# Reading a minibinder interface, one replacement at a time

The target is a winged helix DNA-binding domain-containing protein from Actinomycetes: MELSEARQALGTPIHSPVRLSVMAALNSVDSVDYQTLKDELGVSYSLLTKHATLLEEAGLLKISKDFEGRTPVTRLRLTRSGRRAFAQYLEALDRLVAGLT

The starting design is a 77-residue minibinder: SLIDRSADAASMAGRILQNVDRSKVTPRLSRKLIPVVYELVEVLDAWPNPGPELERKLRRLERAVADMERVKEEEAQ

The predicted pose of the binder on its target:
């Protein structure tokens, strides 16, 4: 596999500093509330919302409205497809690295 | 070489991302993960055009990986 083809295999919705961070954070848990994720990533509400919406539109995560008592809470979780896509992204990264050595 | 260093750093970053375990991820460790992810993407995007910019991004990635490994080792003790 040529390096340019290997690099192109990473050309997915996941390949972005913010979106890859979101995927990695969500892959380690069942779900997380929006505020906690935002604080961990150190990004603005608008930036997180933009990227999380792109991932949801791609079917890789779900954004749900829930309640803790009477307080609305937004939660995020990876879909089954999202977990699979993240694993595939890491496999493509491994192939790219192997092709460089 | 710059390419070999880049491959080594990217491999280490990939293993970090693959092995994240929620039960062992503290807020301190979580904050170290973000620079690793950010600089990994920057290095991968700069790879087709090696040069001074790639080297600067690679040094940042290497530092981020080293910081995260140090924190992970400290919290394992």

The site is mostly helical. The target offers hydrophobic side chains such as Leu20, Leu90, Leu93 and Val97, alongside polar and acidic ones such as Ser21, Ser28, Asp30 and Glu40. The binder meets them with two helices and the connecting loop.

Every structure and outcome here comes from prediction rather than measurement. Each candidate makes one replacement in the best binder so far, called the parent, and is compared with it.

## 1. G14I

Problem: Does G14I improve recognition of the target?

Solution: Yes, predicted recognition improves. Gly14, in the binder's first helix, only grazes target Leu93, whereas isoleucine rests against Leu90, Leu93 and Asp94. Binder Ala10 also gains contact with target Val97. The added packing probably outweighs losses elsewhere, including a salt bridge from binder Asp45 to target Arg7. This candidate becomes the parent.

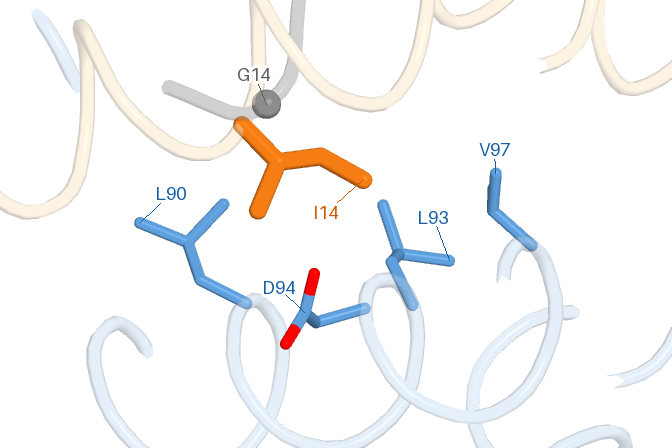
G14I with the old residue in gray, the new in orange, and target Leu90, Leu93, Asp94 and Val97 in blue. Each close-up shows one of several predicted models, with close polar atoms joined by dashes; the text follows the consensus of the predictions, so the two can differ.

## 2. I34Q

Problem: Is binding stronger or weaker with I34Q?

Solution: Neither; it is predicted to be about equal. Ile34, in the binder's second helix, leans on target Glu40 and Leu41. Glutamine keeps the Leu41 contact, which may be enough here. The parent keeps isoleucine.

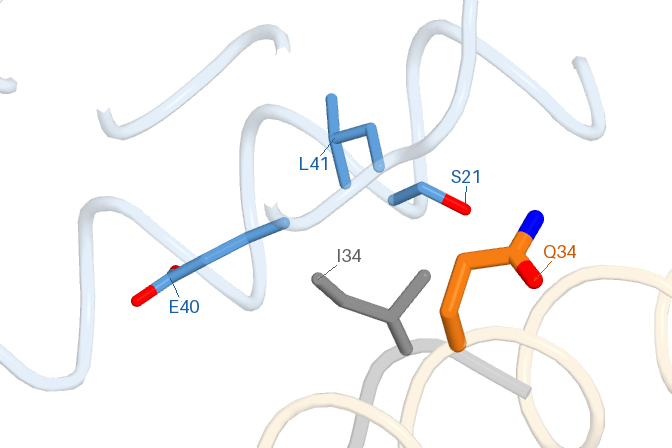
I34Q beside target Ser21, Glu40 and Leu41.

## 3. L40E

Problem: Following L40E, how does the binder compare with its parent?

Solution: It is predicted to bind far worse. Leu40, in the binder's second helix, only brushes target Leu93. The candidate cannot be placed reliably on the target, so its contacts are unknown. A charge in this hydrophobic setting may disrupt the interface or the binder's own fold. Leucine stays.

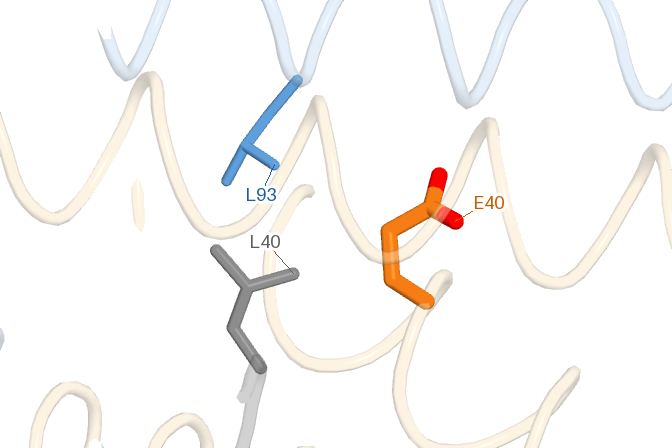
L40E, laid onto the parent's pose, near target Leu93.

## 4. E42R

Problem: Does E42R do anything to binding at all?

Solution: Yes, it weakens predicted binding. At this second-helix position, both glutamate and arginine merely skim target Pro17. The charge reverses, but the contacts do not explain the loss. Glutamate stays.

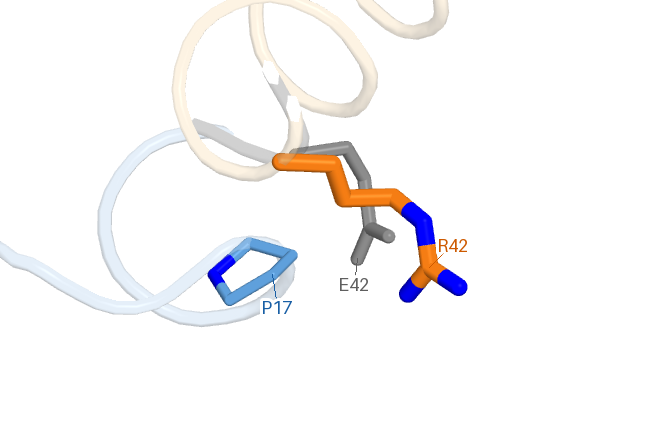
E42R near target Pro17.

## 5. R22D

Problem: Does R22D help the binder recognize its target?

Solution: No, predicted recognition worsens. Arg22, in the binder's loop, touches target Asn27 and Ser28 and forms a salt bridge with Asp30, despite lying near the target's positive Arg83. Aspartate keeps the Ser28 contact but confronts Asp30 with another negative charge, probably turning attraction into repulsion. Arginine stays.

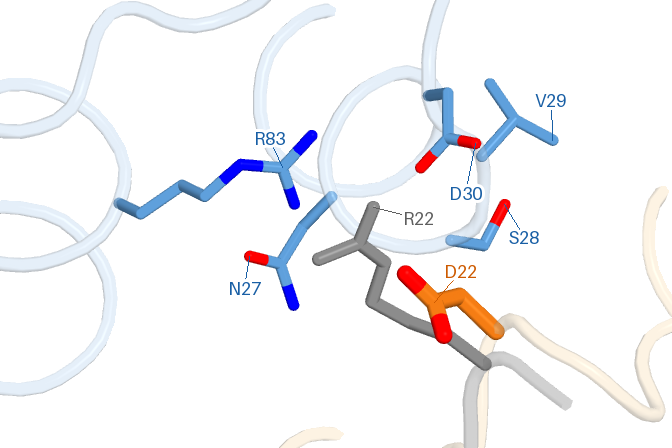
R22D with target Asn27, Ser28, Val29, Asp30 and Arg83.

## 6. R31N

Problem: Which word fits binding after R31N, stronger or weaker?

Solution: Neither; the predictions are about level. Binder Arg31, in the second helix, lies against target Glu40, which asparagine hardly reaches. Binder Arg22 gains hydrogen bonds to the target backbone at Asn27 and Val29, perhaps compensating. The parent is unchanged.

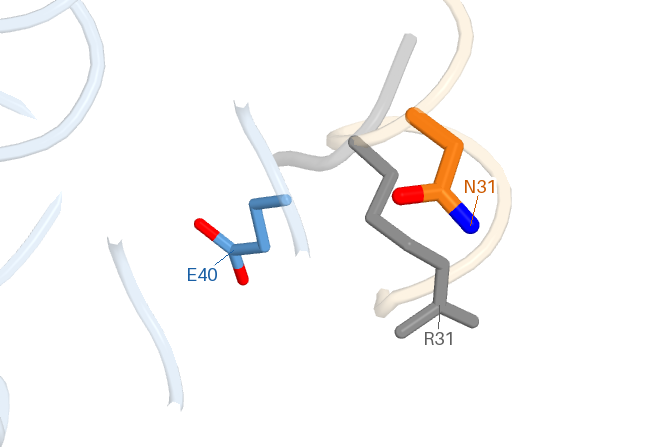
R31N beside target Glu40.

## 7. Y38D

Problem: How does the Y38D candidate compare with the parent?

Solution: It is expected to bind comparably. Tyr38, in the binder's second helix, packs against target Pro17, while aspartate hydrogen-bonds to target Ser21 instead. Binder Val41 also loses contact with target Ser16 and Leu20. The exchange of packing for a polar bond appears roughly even, and tyrosine stays.

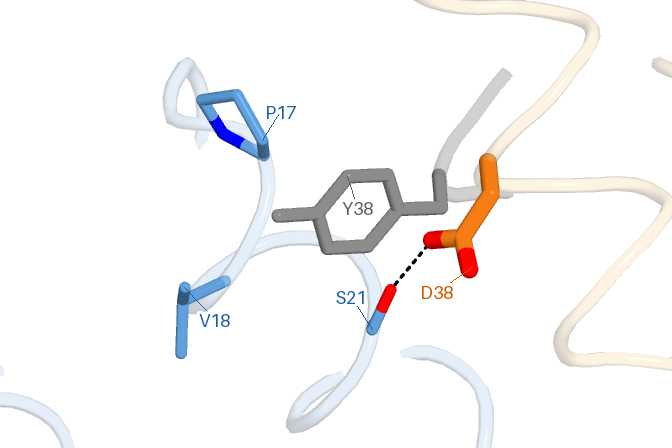
Y38D with target Pro17, Val18 and Ser21.

## 8. Y38R

Problem: Does Y38R affect binding?

Solution: Yes, modelled binding weakens. Arginine gives up the ring's contact with target Pro17 and hydrogen-bonds to the backbone of target Leu41. Aspartate loses Pro17 too, without harm, so the trouble may be arginine's length or positive charge. The replacement is dropped.

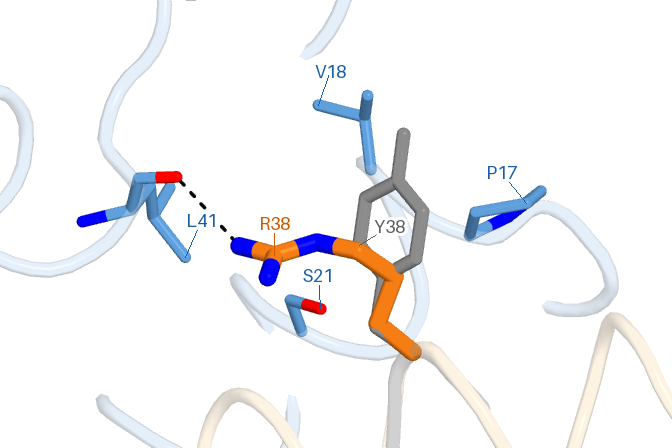
Y38R with target Pro17, Val18, Ser21 and Leu41.

## 9. A7M

Problem: Does A7M confer better recognition of the target?

Solution: No, computed recognition worsens. Ala7, in the binder's first helix, scarcely meets target Val97 and Thr101. Methionine packs against both and against Leu100, but binder Ala10 loses its contact with target Val97. The larger side chain may nudge the helix out of place. Alanine stays.

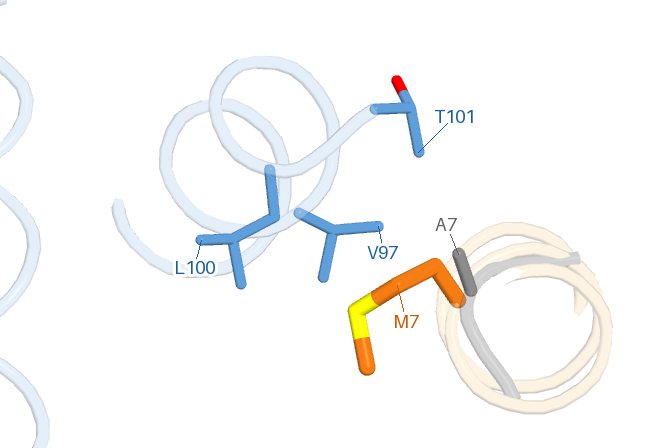
A7M beside target Val97, Leu100 and Thr101.

## 10. I14V

Problem: Does I14V make binding stronger or weaker?

Solution: Weaker, the prediction says. Valine, one carbon smaller than binder Ile14, still meets target Leu93 and Asp94 but misses Leu90. Glycine also misses Leu90 and also trails isoleucine, suggesting that reach across this patch matters. Isoleucine stays.

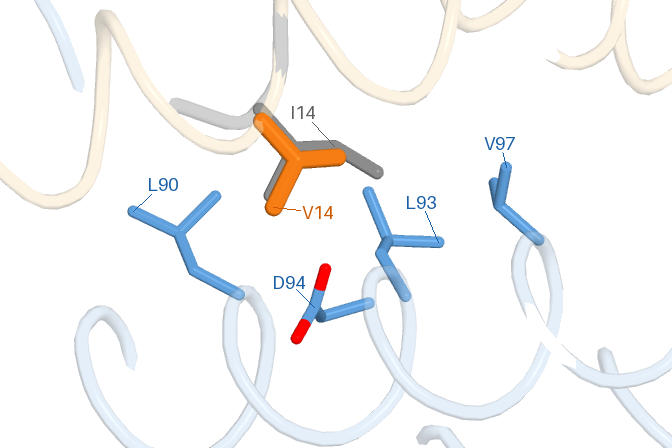
I14V with target Leu90, Leu93, Asp94 and Val97.

## 11. L33I

Problem: After L33I, how does binding compare with the parent's?

Solution: Predicted binding is comparable. Leu33, in the binder's second helix, has only a glancing contact with target Ser28, and isoleucine has no consistent partner on the target. There seems to be little to lose by rearranging this side chain's branches. Leucine stays.

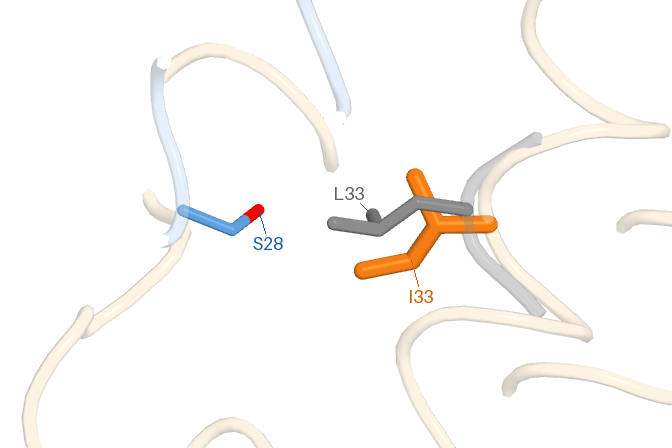
L33I near target Ser28.

## 12. S6A

Problem: Does S6A change binding at all?

Solution: Not really; it is predicted to be neutral. Neither serine nor alanine makes lasting contact with the target from this first-helix position, so the hydroxyl appears dispensable. The parent is unchanged.

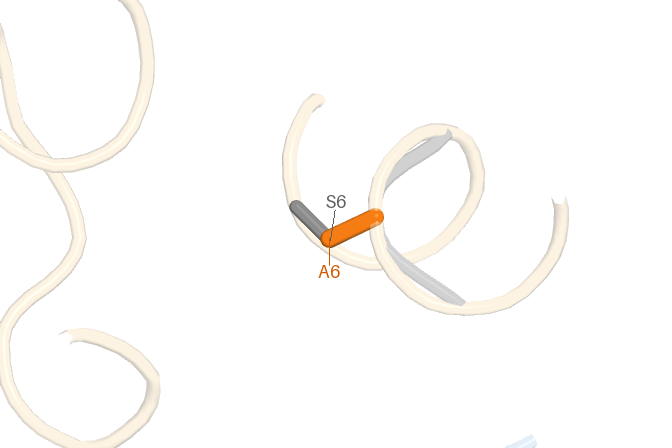
S6A, with no target residue close enough to be drawn.

## 13. I34R

Problem: Is recognition of the target improved by I34R?

Solution: No, it worsens in the prediction. Arginine keeps isoleucine's contact with target Leu41 and adds a hydrogen bond to that residue's backbone, but no longer rests on target Glu40. Glutamine loses Glu40 harmlessly, so arginine's bulk or charge is the likelier problem. Isoleucine stays.

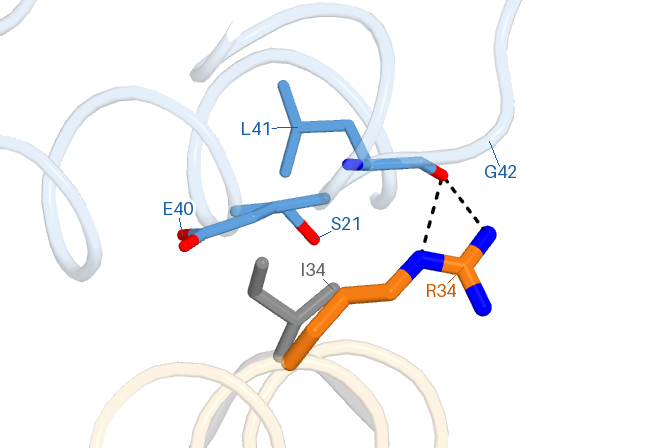
I34R with target Ser21, Glu40, Leu41 and Gly42.

## 14. R22N

Problem: Stronger or weaker: which describes binding with R22N?

Solution: Weaker, as modelled. Asparagine touches target Ser28 and Val29 and hydrogen-bonds to the backbone of target Ala25, but cannot replace arginine's salt bridge to target Asp30. Both replacements here lose that bridge and fare worse, which points to the charge pair as important. Arginine stays.

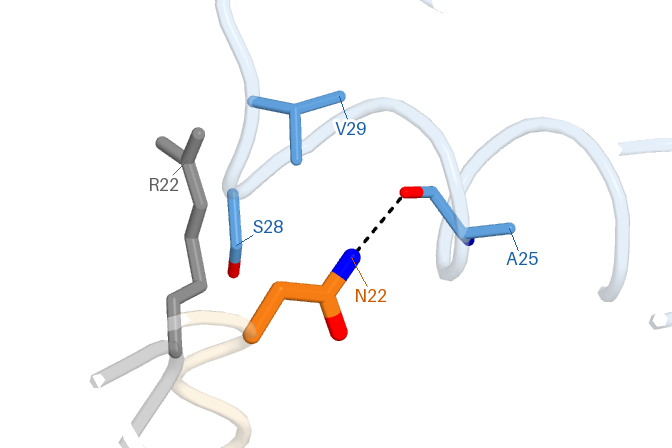
R22N, with the old binder laid onto the new pose, near target Ala25, Ser28 and Val29.

## 15. S30R

Problem: Following S30R, how does the binder compare with its parent?

Solution: It is predicted to bind better. Ser30, in the binder's second helix, only grazes target Ser28 and Glu40. Arginine stretches across target Ala25, Val29 and Glu40, forming a salt bridge with the last, and binder Ile34 gains contact with Ala25 too. Firmer engagement of this partly polar patch probably explains the gain. This candidate becomes the parent.

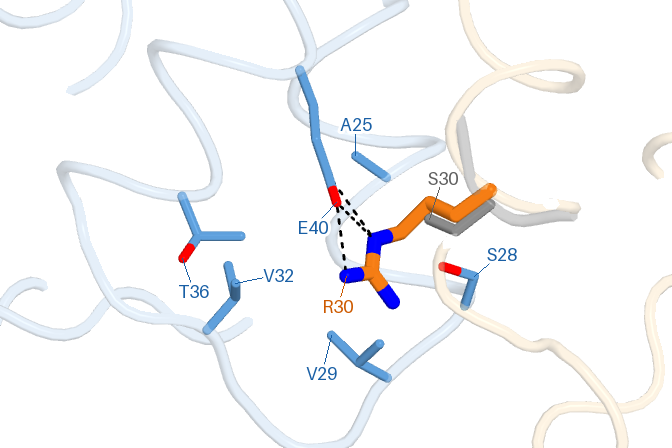
S30R with target Ala25, Ser28, Val29, Val32, Thr36 and Glu40.

## 16. V37A

Problem: Does V37A do anything to binding?

Solution: Yes, it greatly strengthens predicted binding. Val37, in the binder's second helix, touches target Leu20, Ser21 and Ala24, while alanine touches only Leu20. However, the backbone at binder Ile34 and Tyr38 now hydrogen-bonds to target Ser21. The smaller side chain plausibly lets the helix settle closer, outweighing lost contacts with target Leu3 and Arg7. This candidate becomes the parent.

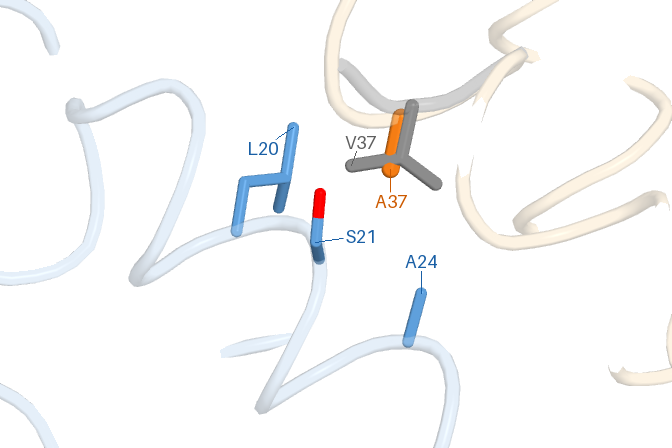
V37A beside target Leu20, Ser21 and Ala24.

## 17. A10G

Problem: Does A10G improve recognition of the target?

Solution: No; predicted recognition is essentially unaffected. Ala10, in the binder's first helix, sets its methyl group against target Val97, which glycine hardly reaches. That small contact seems to contribute little. Alanine stays.

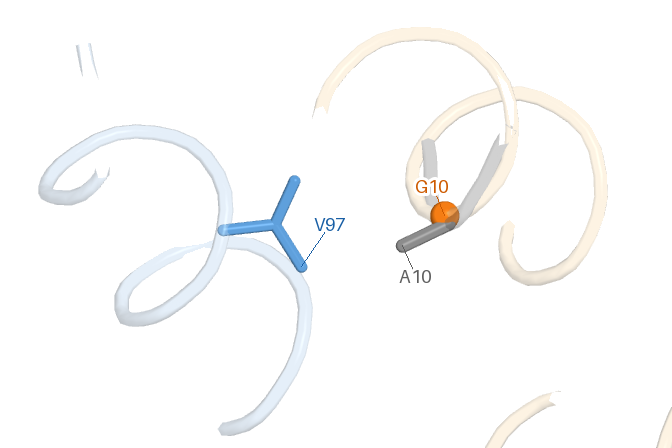
A10G near target Val97.

## 18. R30N

Problem: Is binding stronger or weaker with R30N?

Solution: Neither; computed binding is about equal. Asparagine gives up arginine's packing and its salt bridge to target Glu40, but hydrogen-bonds to target Ser28 and the backbone of Ala25. These bonds may compensate, suggesting that a positive charge is optional here. The parent keeps arginine.

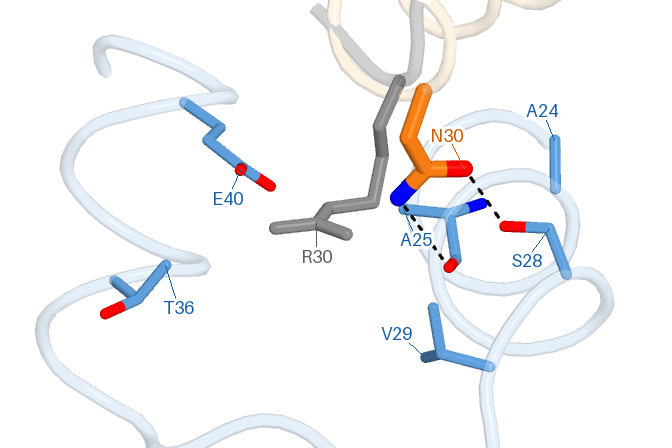
R30N with target Ala24, Ala25, Ser28, Val29, Thr36 and Glu40.

## The resulting design

The best design carries G14I, S30R and V37A. It is predicted to bind far better than the start, with a confidently modelled interface.

Its sequence is: SLIDRSADAASMAIRILQNVDRSKVTPRLRRKLIPVAYELVEVLDAWPNPGPELERKLRRLERAVADMERVKEEEAQ

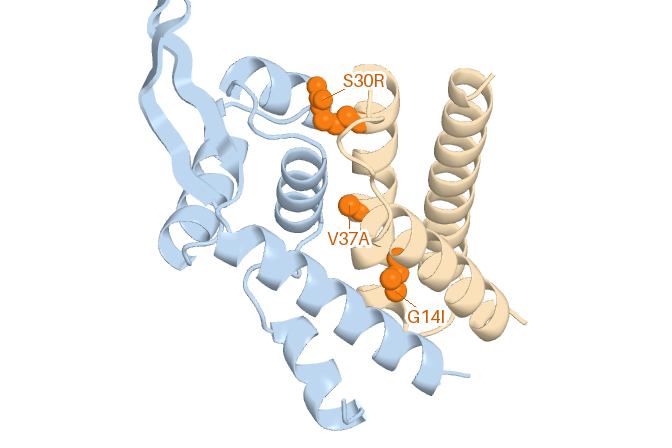
The whole final complex, with the target pale blue, the binder pale orange, and side chains that differ from the start as orange spheres.

## What this target wants from a binder

On the binder's first helix, the predictions favor a hydrophobic side chain at position 14 long enough to span target Leu90 and Leu93, with isoleucine ahead of valine and glycine. In the loop, they favor Arg22, paired with target Asp30.

On the second helix, they favor a polar side chain at position 30 that engages the surface around target Ala25, whether arginine or asparagine. The largest predicted gain comes from a small residue, alanine, at position 37, where the nearby binder backbone can then bond to target Ser21. Leucine is worth keeping at binder position 40, despite its light contact with the target.

The predictions argue most strongly against glutamate at binder position 40. They also disfavor methionine at 7, aspartate or asparagine at 22, and arginine at 34, 38 or 42. Overall, they favor matching each side chain to the room available: more reach beside target Leu90, and less bulk beside target Ser21.